Q: The target is a DsbA family protein from Betaproteobacteria, and the binder is a nanobody, each numbered sequentially along its chain.

Target: MPSLIYIADPMCSWCYGFGPELAALLEGLPGMPIEIVVGGLRPYATKPMDASLKASLLEHWHKVADQTGLPFSYDGLSREGFIYNTEPACRAVVAARMLAPKASLFAFHEIQRAFYSEAQDVTQGKVLASIVVKALSESGYPTD

Starting nanobody: EVQLVESGGGLVQAGGSLRLSCVASGILLGNYANAWYRQPPGNERDWVATIYKDTLRYADSVKGRFTVSRDNAKNTLYLQMNSLEPEDTATYYCWDFRYFIWGQGTLVTVSS

Predicted starting complex, target first:
């Protein structure tokens, strides 16, 4: 049985915006296994964003919001000295996959929601741990 | 079983109104954002309107004419469509951003 491999990063706004299209694809492929593989975007891992990069990201977020209707809180990019380090969130998805493979995509989406719509700092391990633990406990729908 | 079921579509003349409903079963609407999309014949699905908490957002092409709302007691999402134009002809889909699920769609045809 073939499977679908989704290569993504939870702090990539393209990946956030793609959710509805991914769901439509999967509805056309009932029973298709899907596996998320995270690919880190590392160019911003060690230094804070300058004003030019923040403005560019905000413009892009607005475009995604207008195209997709996805909720955004723009306060998430307002932190002074914020280092846009995608590695901790990627590691959190890997950890979720190791602990509960069937719940890893849901955990991925919950990290996206926390970052983009709730302005949570998903570069911090404590924030990520809280999100993943809650996501794993709630995954598989309310059948537990 | 988790389902979103749209209804209320039909044929209407330009300038007319329709109210679409989307009833959810197996999940509660409003755990996150809910939205309406539409797919014109031969085209991709386009975003129409989103409701999230107290925020209502609309695509530019429908602002002032369409209103999204949700009745949590009935677990139902609504789209009130006024001043309909032939360009509004499409299959309309209900979407839940938390559970990543689409409805089956309801067809709206606006004749000139």
């Amino acid at each position: 049985m073939p499977s679908l491999i989704y290569i993504a990063d939870p702090m990539c706004s393209w990946c956030y915006g793609f959710g509805p299209e991914l769901a439509a694809l999967l509805e056309g492929l009932p029973g298709m296994p899907i596996e998320i593989v995270v690919g880190g975007l590392r160019p911003y891992a060690t230094k804070p964003m300058d004003a030019s990069l923040k403005a560019s990201l905000l413009e892009h977020w607005h475009k995604v919001a207008d195209q997709t209707g996805l909720p955004f809180s723009y306060d998430g990019l307002s932190r002074e000295g914020f280092i846009y380090n995608t590695e901790p969130a990627c590691r959190a998805v890997v950890a979720a996959r190791m602990l509960a493979p069937k719940a890893s995509l849901f955990a991925f989406h919950e990290i996206q929601r926390a970052f983009y719509s709730e302005a949570q700092d998903v570069t911090q391990g404590k924030v990520l741990a809280s999100i993943v633990v809650k996501a794993l406990s709630e995954s598989g729908y309310p059948t537990d | 079983e988790v389902q979103l079921v749209e209804s209320g579509g039909g044929l209407v003349q330009a300038g007319g109104s329709l109210r679409l409903s989307c009833v959810a079963s197996g999940i509660l609407l409003g755990n996150y954002a809910n939205a309406w999309y539409r797919q014109p014949p031969g085209n991709e699905r386009d975003w129409v309107a989103t409701i999230y908490k107290d925020t209502l957002r609309y695509a530019d092409s429908v602002k002032g004419r369409f209103t999204v709302s949700r009745d949590n007691a009935k677990n139902t999402l609504y789209l009130q469509m006024n001043s309909l134009e032939p360009e509004d002809t499409a299959t309309y889909y209900c979407w839940d951003f938390r559970y990543f699920i689409w409805g089956q769609g309801t067809l709206v045809t606006v004749s000139s």

How does the starting design sit?

A: All structures here are modelled, and their effects on binding are computed, not measured. The binder's CDR1 and CDR2 meet target Pro71, while CDR2 also reaches target Asp66 and Glu118. CDR3 lies against the target helices bearing Gly19 and His109, and framework Tyr37, Trp47 and Trp102 extend the interface.

Q: What does Tyr32Val+Arg57Phe do?

A: It scores far below the start, which remains the parent. Binder Tyr32 hydrogen-bonds to target Tyr16 and Ser117, and binder Arg57 forms a salt bridge with target Asp66. Neither new side chain can make such bonds, but the variant has no reliable modelled placement, so the cause is uncertain.

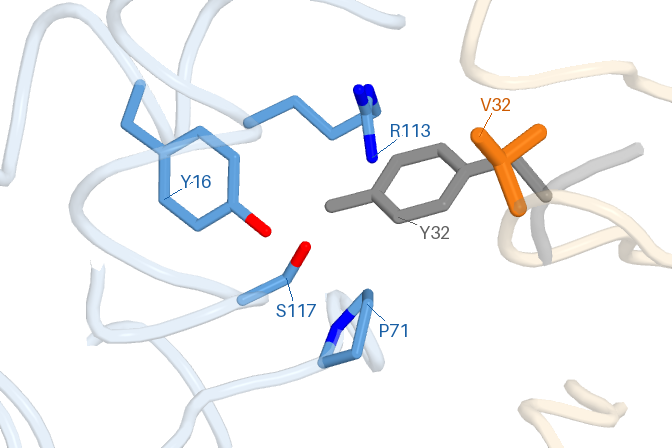
Tyr32Val beside target Tyr16, Pro71 and Ser117, with the old side chain gray, the new one orange and target residues blue. The close-ups each come from a single predicted structure, whose polar contacts are dashed; only those that persist from model to model count as bonds in the text.

Q: And Ala33Ser+Phe97Arg?

A: It ranks about level, so the parent stays. Both replacements preserve packing, Ser33 against target Pro71 and Arg97 against target Leu70. Added packing elsewhere may offset the lost bonds from CDR2 to target Glu118.

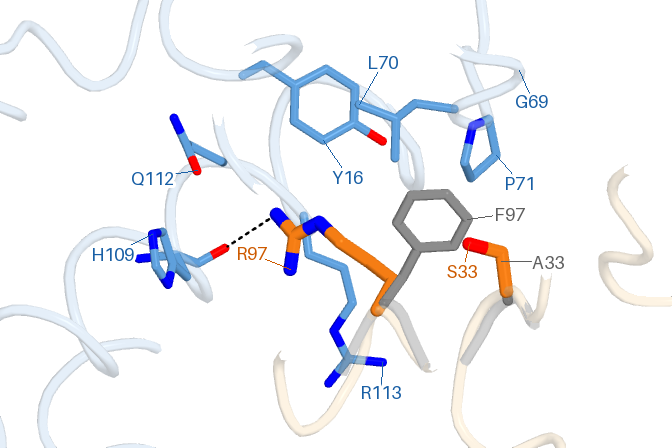
Ala33Ser+Phe97Arg near target Leu70 and Pro71.

Q: What about Phe97Lys+Phe100Leu, in CDR3?

A: Predicted affinity decreases sharply. The parent's rings cover target Leu70, Gly19 and His109. No dependable complex emerges for the variant, and neither replacement can be blamed alone.

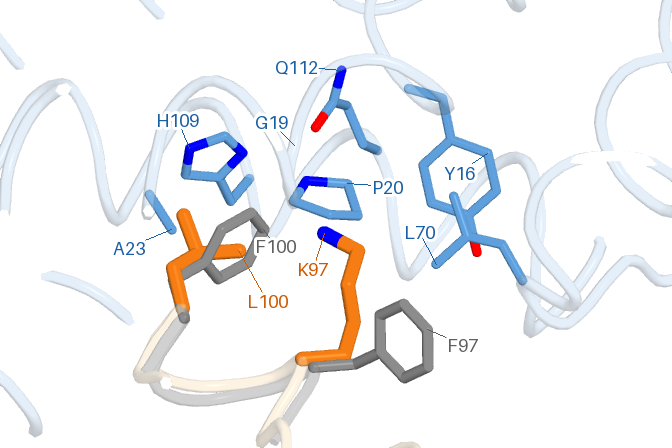
Phe97Lys+Phe100Leu beside target Gly19, Leu70 and His109.

Q: How does Phe97Val+Phe100Val fare?

A: The calculation strongly disfavors it. Short, branched valines may not reach the surface those rings cover, though the modelled orientation is too uncertain to tell.

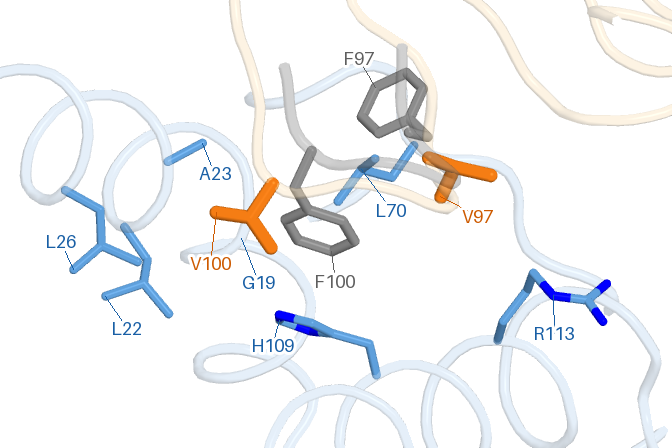
Phe97Val+Phe100Val with target Gly19, Leu70 and His109.

Q: And Phe97Tyr+Tyr99Trp?

A: This ranks better and becomes the parent. Binder Tyr97 still rests against target Leu70 and adds a hydrogen bond to the target's Thr68 backbone. Where binder Tyr99 only grazes target Tyr141, the larger tryptophan packs against target Phe106. Either gain could contribute.

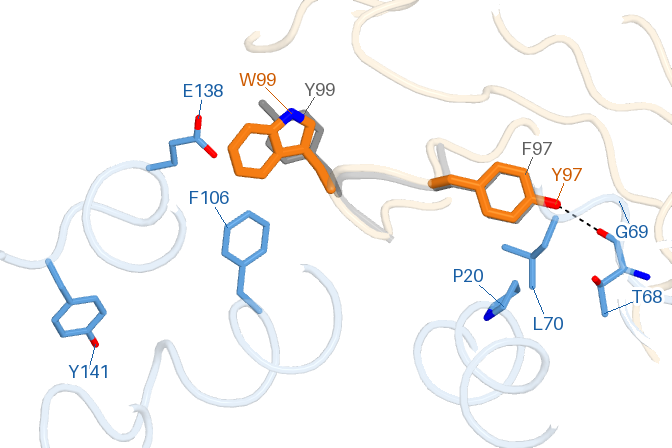
Phe97Tyr+Tyr99Trp near target Thr68, Leu70 and Phe106.

Q: What happens with Tyr32Ile+Arg57Lys?

A: It scores far below the new parent. Binder Ile32 keeps only the contact with target Arg113. Lysine retains the charge at 57 but loses the bonds to target Asp66 and the Ala65 backbone, suggesting that charge alone cannot stand in for arginine there.

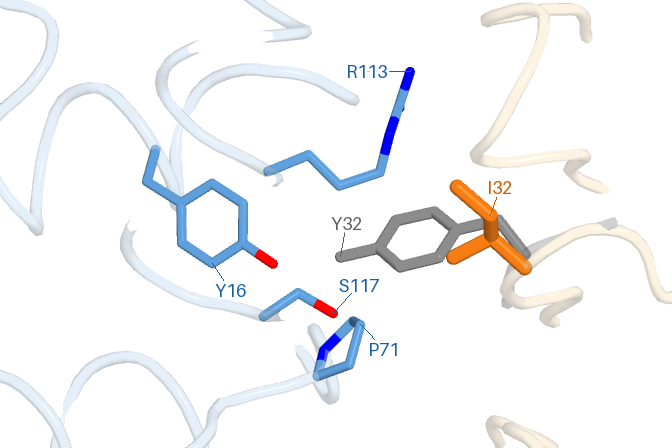
Tyr32Ile beside target Tyr16, Arg113 and Ser117.

Q: And Tyr32Asp+Tyr52His?

A: Predicted affinity is essentially unchanged, and the parent stays. Binder Asp32 trades tyrosine's hydrogen bonds for a salt bridge to target Arg113, while binder His52 keeps a ring against target Pro71. Binder Tyr97 picks up a bond to target Tyr16, perhaps compensating.

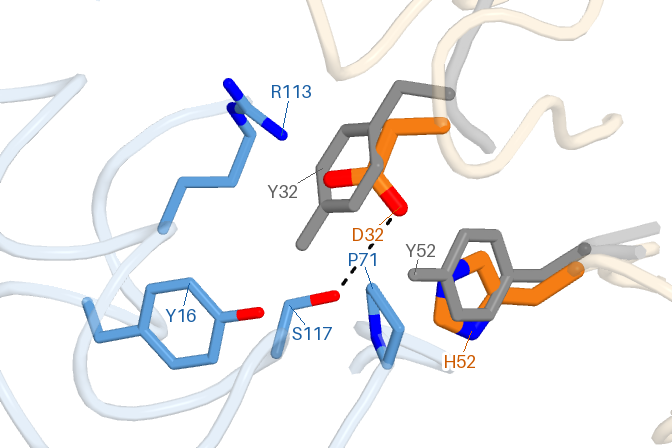
Tyr32Asp+Tyr52His with target Tyr16, Pro71 and Arg113.

Q: What does Tyr97His+Arg98Ile do?

A: It ranks far worse. Isoleucine cannot reproduce binder Arg98's salt bridges to target Glu110 and Glu138, and histidine lacks tyrosine's reach. Both are plausible costs, but the variant cannot be placed with confidence.

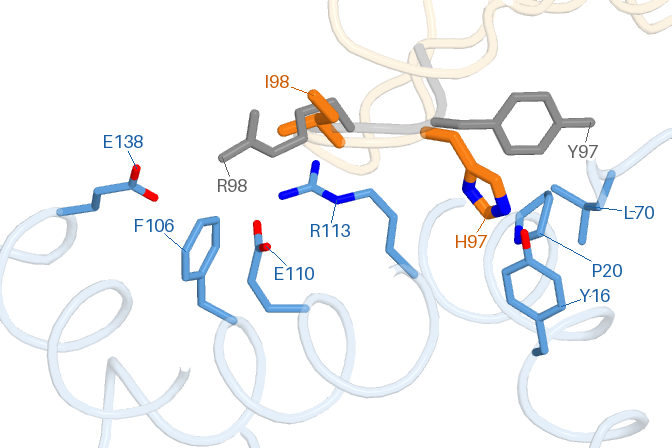
Tyr97His+Arg98Ile near target Leu70, Glu110 and Glu138.

Q: How about Leu29Ser+Arg98Gly?

A: Predicted affinity decreases. Binder position 29 makes no lasting contact either way, whereas glycine gives up arginine's salt bridges and packing. Binder Tyr32 also loses its hydrogen bonds, so the cost may extend beyond CDR3.

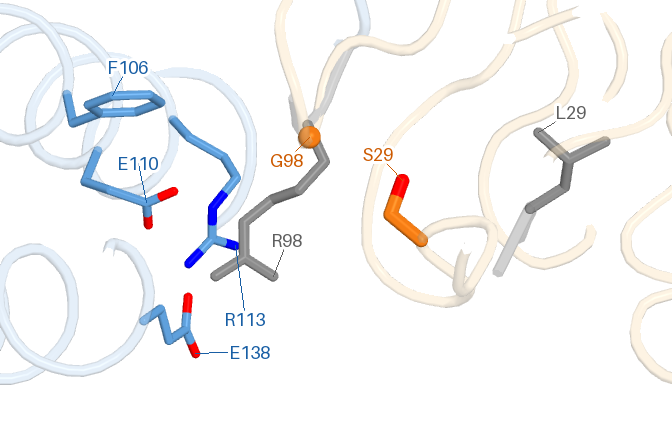
Leu29Ser+Arg98Gly with target Glu110, Arg113 and Glu138.

Q: And Arg57Tyr+Tyr97Arg?

A: The pair is disfavored by the calculation. Binder Arg97 stays against target Leu70 and bonds to the target backbone at His109 instead of Thr68. Binder Tyr57 abandons target Ala65 and Asp66 and merely brushes Pro71, which looks like the greater loss.

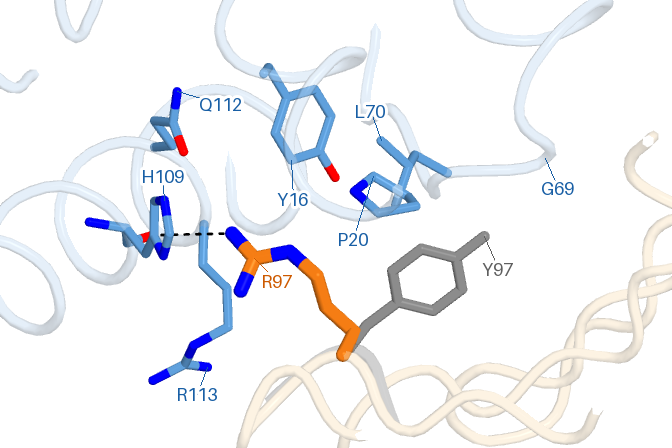
Tyr97Arg beside target Leu70 and His109.

Q: What about Tyr97Asn+Phe100Leu?

A: It scores above the parent and takes its place. Binder Asn97 leaves target Thr68 and Leu70, and its backbone hydrogen-bonds to target His109. Binder Leu100 keeps contact with that histidine but not with target Gly19. The same leucine appears in a far worse variant with Lys97, so its neighbours probably matter.

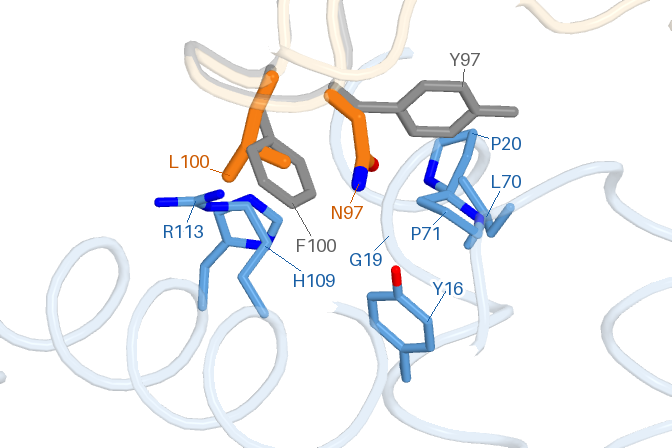
Tyr97Asn+Phe100Leu near target Gly19, Leu70 and His109.

Q: How does Tyr52Thr+Leu100His fare?

A: It scores about the same and is not carried forward. The small binder Thr52 loses hydrogen bonds to target Ser117 and Glu118. Binder His100 reaches target Gly19 and bonds to target His109, while binder Asn97 loses its own bond there. Gains and losses may cancel.

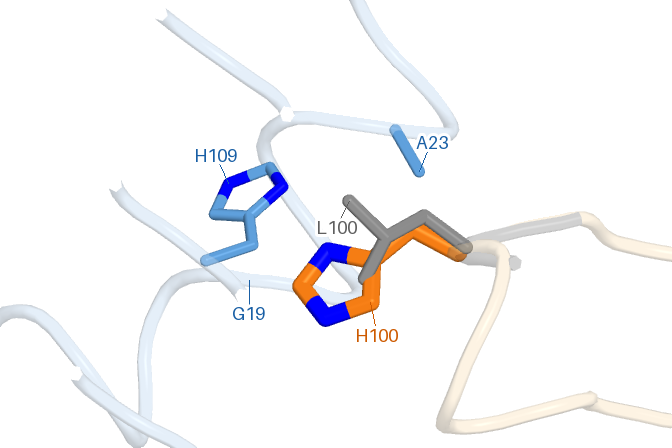
Leu100His with target Gly19, Ala23 and His109.

Q: And Asn97Asp+Trp99Tyr?

A: This variant ranks worse. Binder Asp97 keeps the backbone bond to target His109, but binder Tyr99 no longer meets target Phe106, and binder Arg98 slips off target Arg113. Lost packing is a likely cause, though the added charge could also count.

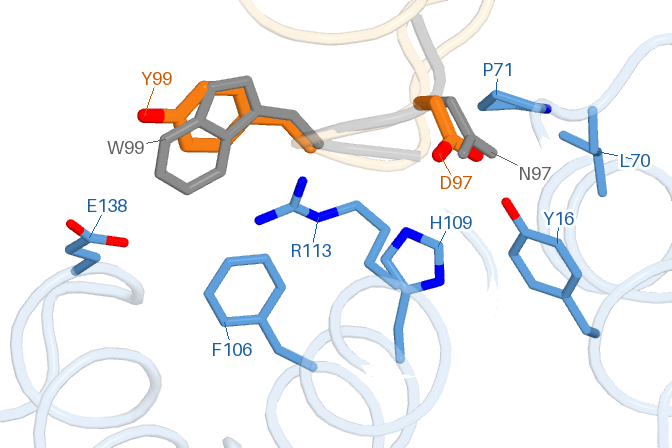
Asn97Asp+Trp99Tyr beside target Phe106, His109 and Arg113.

Q: What happens with Asn97Glu+Leu100Met?

A: It scores below the parent. Binder Glu97 lies against target Arg113 but gives up the bond to target His109, and binder Trp99 leaves target Phe106. Methionine's extra contact with target Gly19 apparently does not make up the difference.

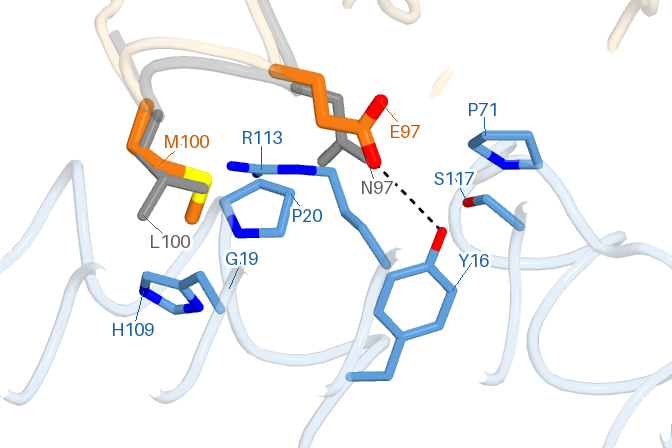
Asn97Glu+Leu100Met near target Gly19, His109 and Arg113.

Q: And Asn34Gln+Tyr52His?

A: Predicted affinity increases, making this the parent. Binder His52 packs against target Pro71 and Ser117, dropping the bond to the latter's backbone but keeping one to target Glu118. Binder position 34 has no persistent contact before or after. New hydrogen bonds join binder Arg57 to the target's Leu70 backbone and binder Asn97 to target Tyr16, so the benefit may be indirect.

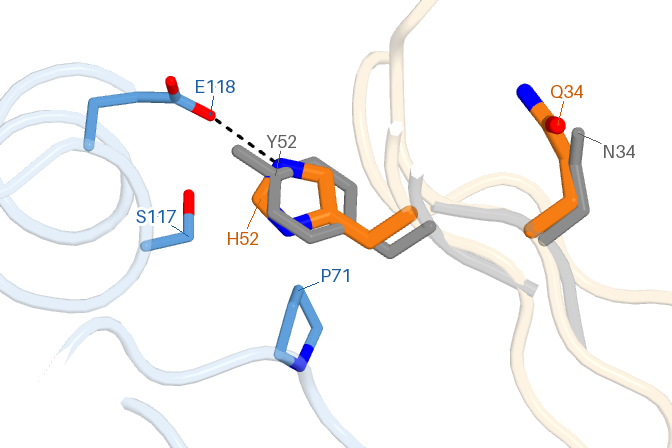
Asn34Gln+Tyr52His with target Pro71, Ser117 and Glu118.

Q: What does Trp95Val+Asn97Ser do?

A: It is heavily disfavored by the calculation. Binder Trp95 spreads across target Gly19, Pro20 and Ala23, a patch valine is probably too small to cover, and serine may fall short of target Tyr16. No trustworthy placement is available to confirm either idea.

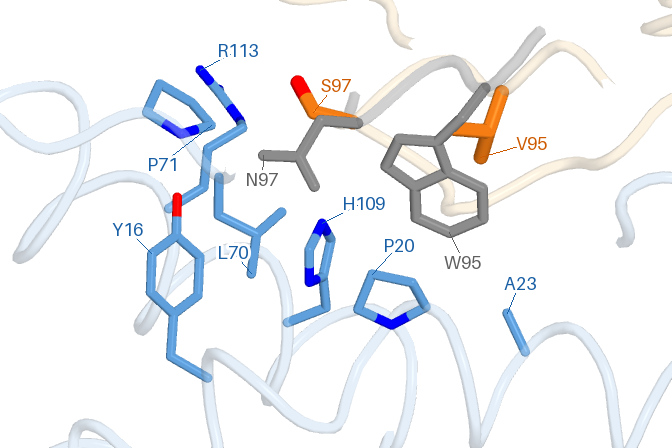
Trp95Val+Asn97Ser beside target Tyr16, Pro20 and Ala23.

Q: How about Arg57Phe+Asn97Glu?

A: Predicted affinity decreases steeply. The parent's Arg57 bonds to the target backbone at Ala65, Gly69 and Leu70 and pairs with target Asp66. A phenyl ring can do none of this, although the variant's own contacts are unresolved and glutamate may share the blame.

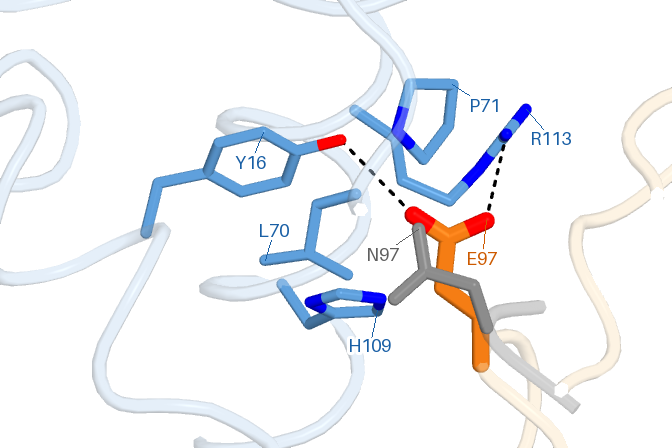
Asn97Glu near target Tyr16, His109 and Arg113.

Q: And Arg57Tyr+Leu100Ile?

A: It ranks far worse, so the parent stays. Binder Ile100 packs against target Phe106 and His109, but binder Tyr57 holds no stable contact. Losing arginine's network is the likelier explanation.

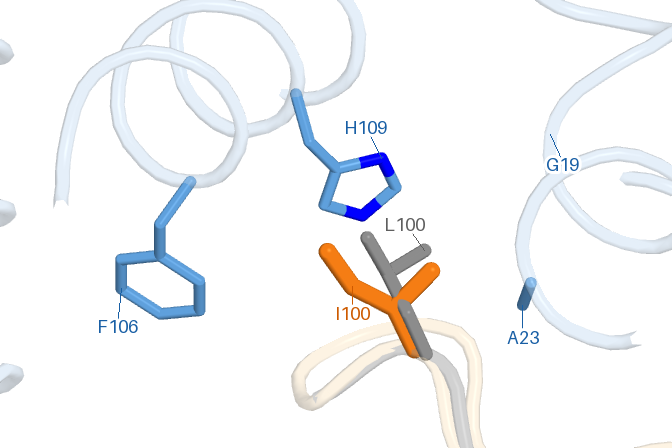
Leu100Ile with target Phe106 and His109.

Q: Which design is best overall?

A: The one carrying Asn34Gln+Tyr52His+Phe97Asn+Tyr99Trp+Phe100Leu scores far above the start, with a confidently predicted interface.

Its sequence: EVQLVESGGGLVQAGGSLRLSCVASGILLGNYAQAWYRQPPGNERDWVATIHKDTLRYADSVKGRFTVSRDNAKNTLYLQMNSLEPEDTATYYCWDNRWLIWGQGTLVTVSS

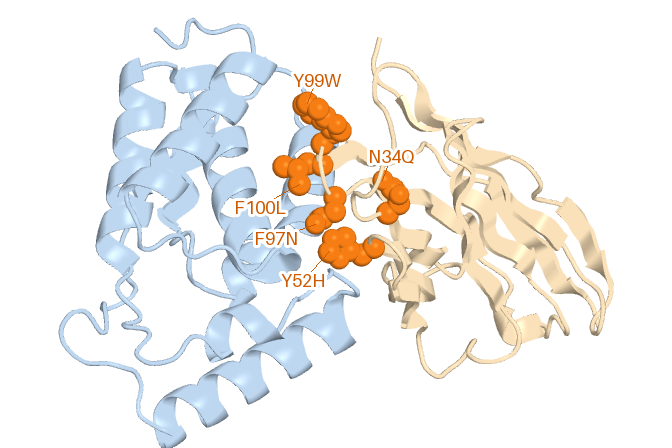
The whole final complex, with the target pale blue, the binder pale orange and side chains that differ from the start as orange spheres.

Q: What does this target want from a binder?

A: The predictions favor arginine at binder 57, for target Asp66 and the nearby backbone, and at 98, for target Glu110 and Glu138. They favor broad tryptophan rings at binder 99, against target Phe106, and at 95, which covers target Pro20 and Ala23 alongside framework Trp102. Binder His52 and Lys53 supply polar partners for target Glu118, while a neutral amide at 97 with leucine at 100 suits target Tyr16 and His109.

The calculation disfavors variants that remove either arginine, shrink binder Trp95 or Trp99, or put an acid at 97. Because the replacements come in pairs, each single-position preference remains an inference.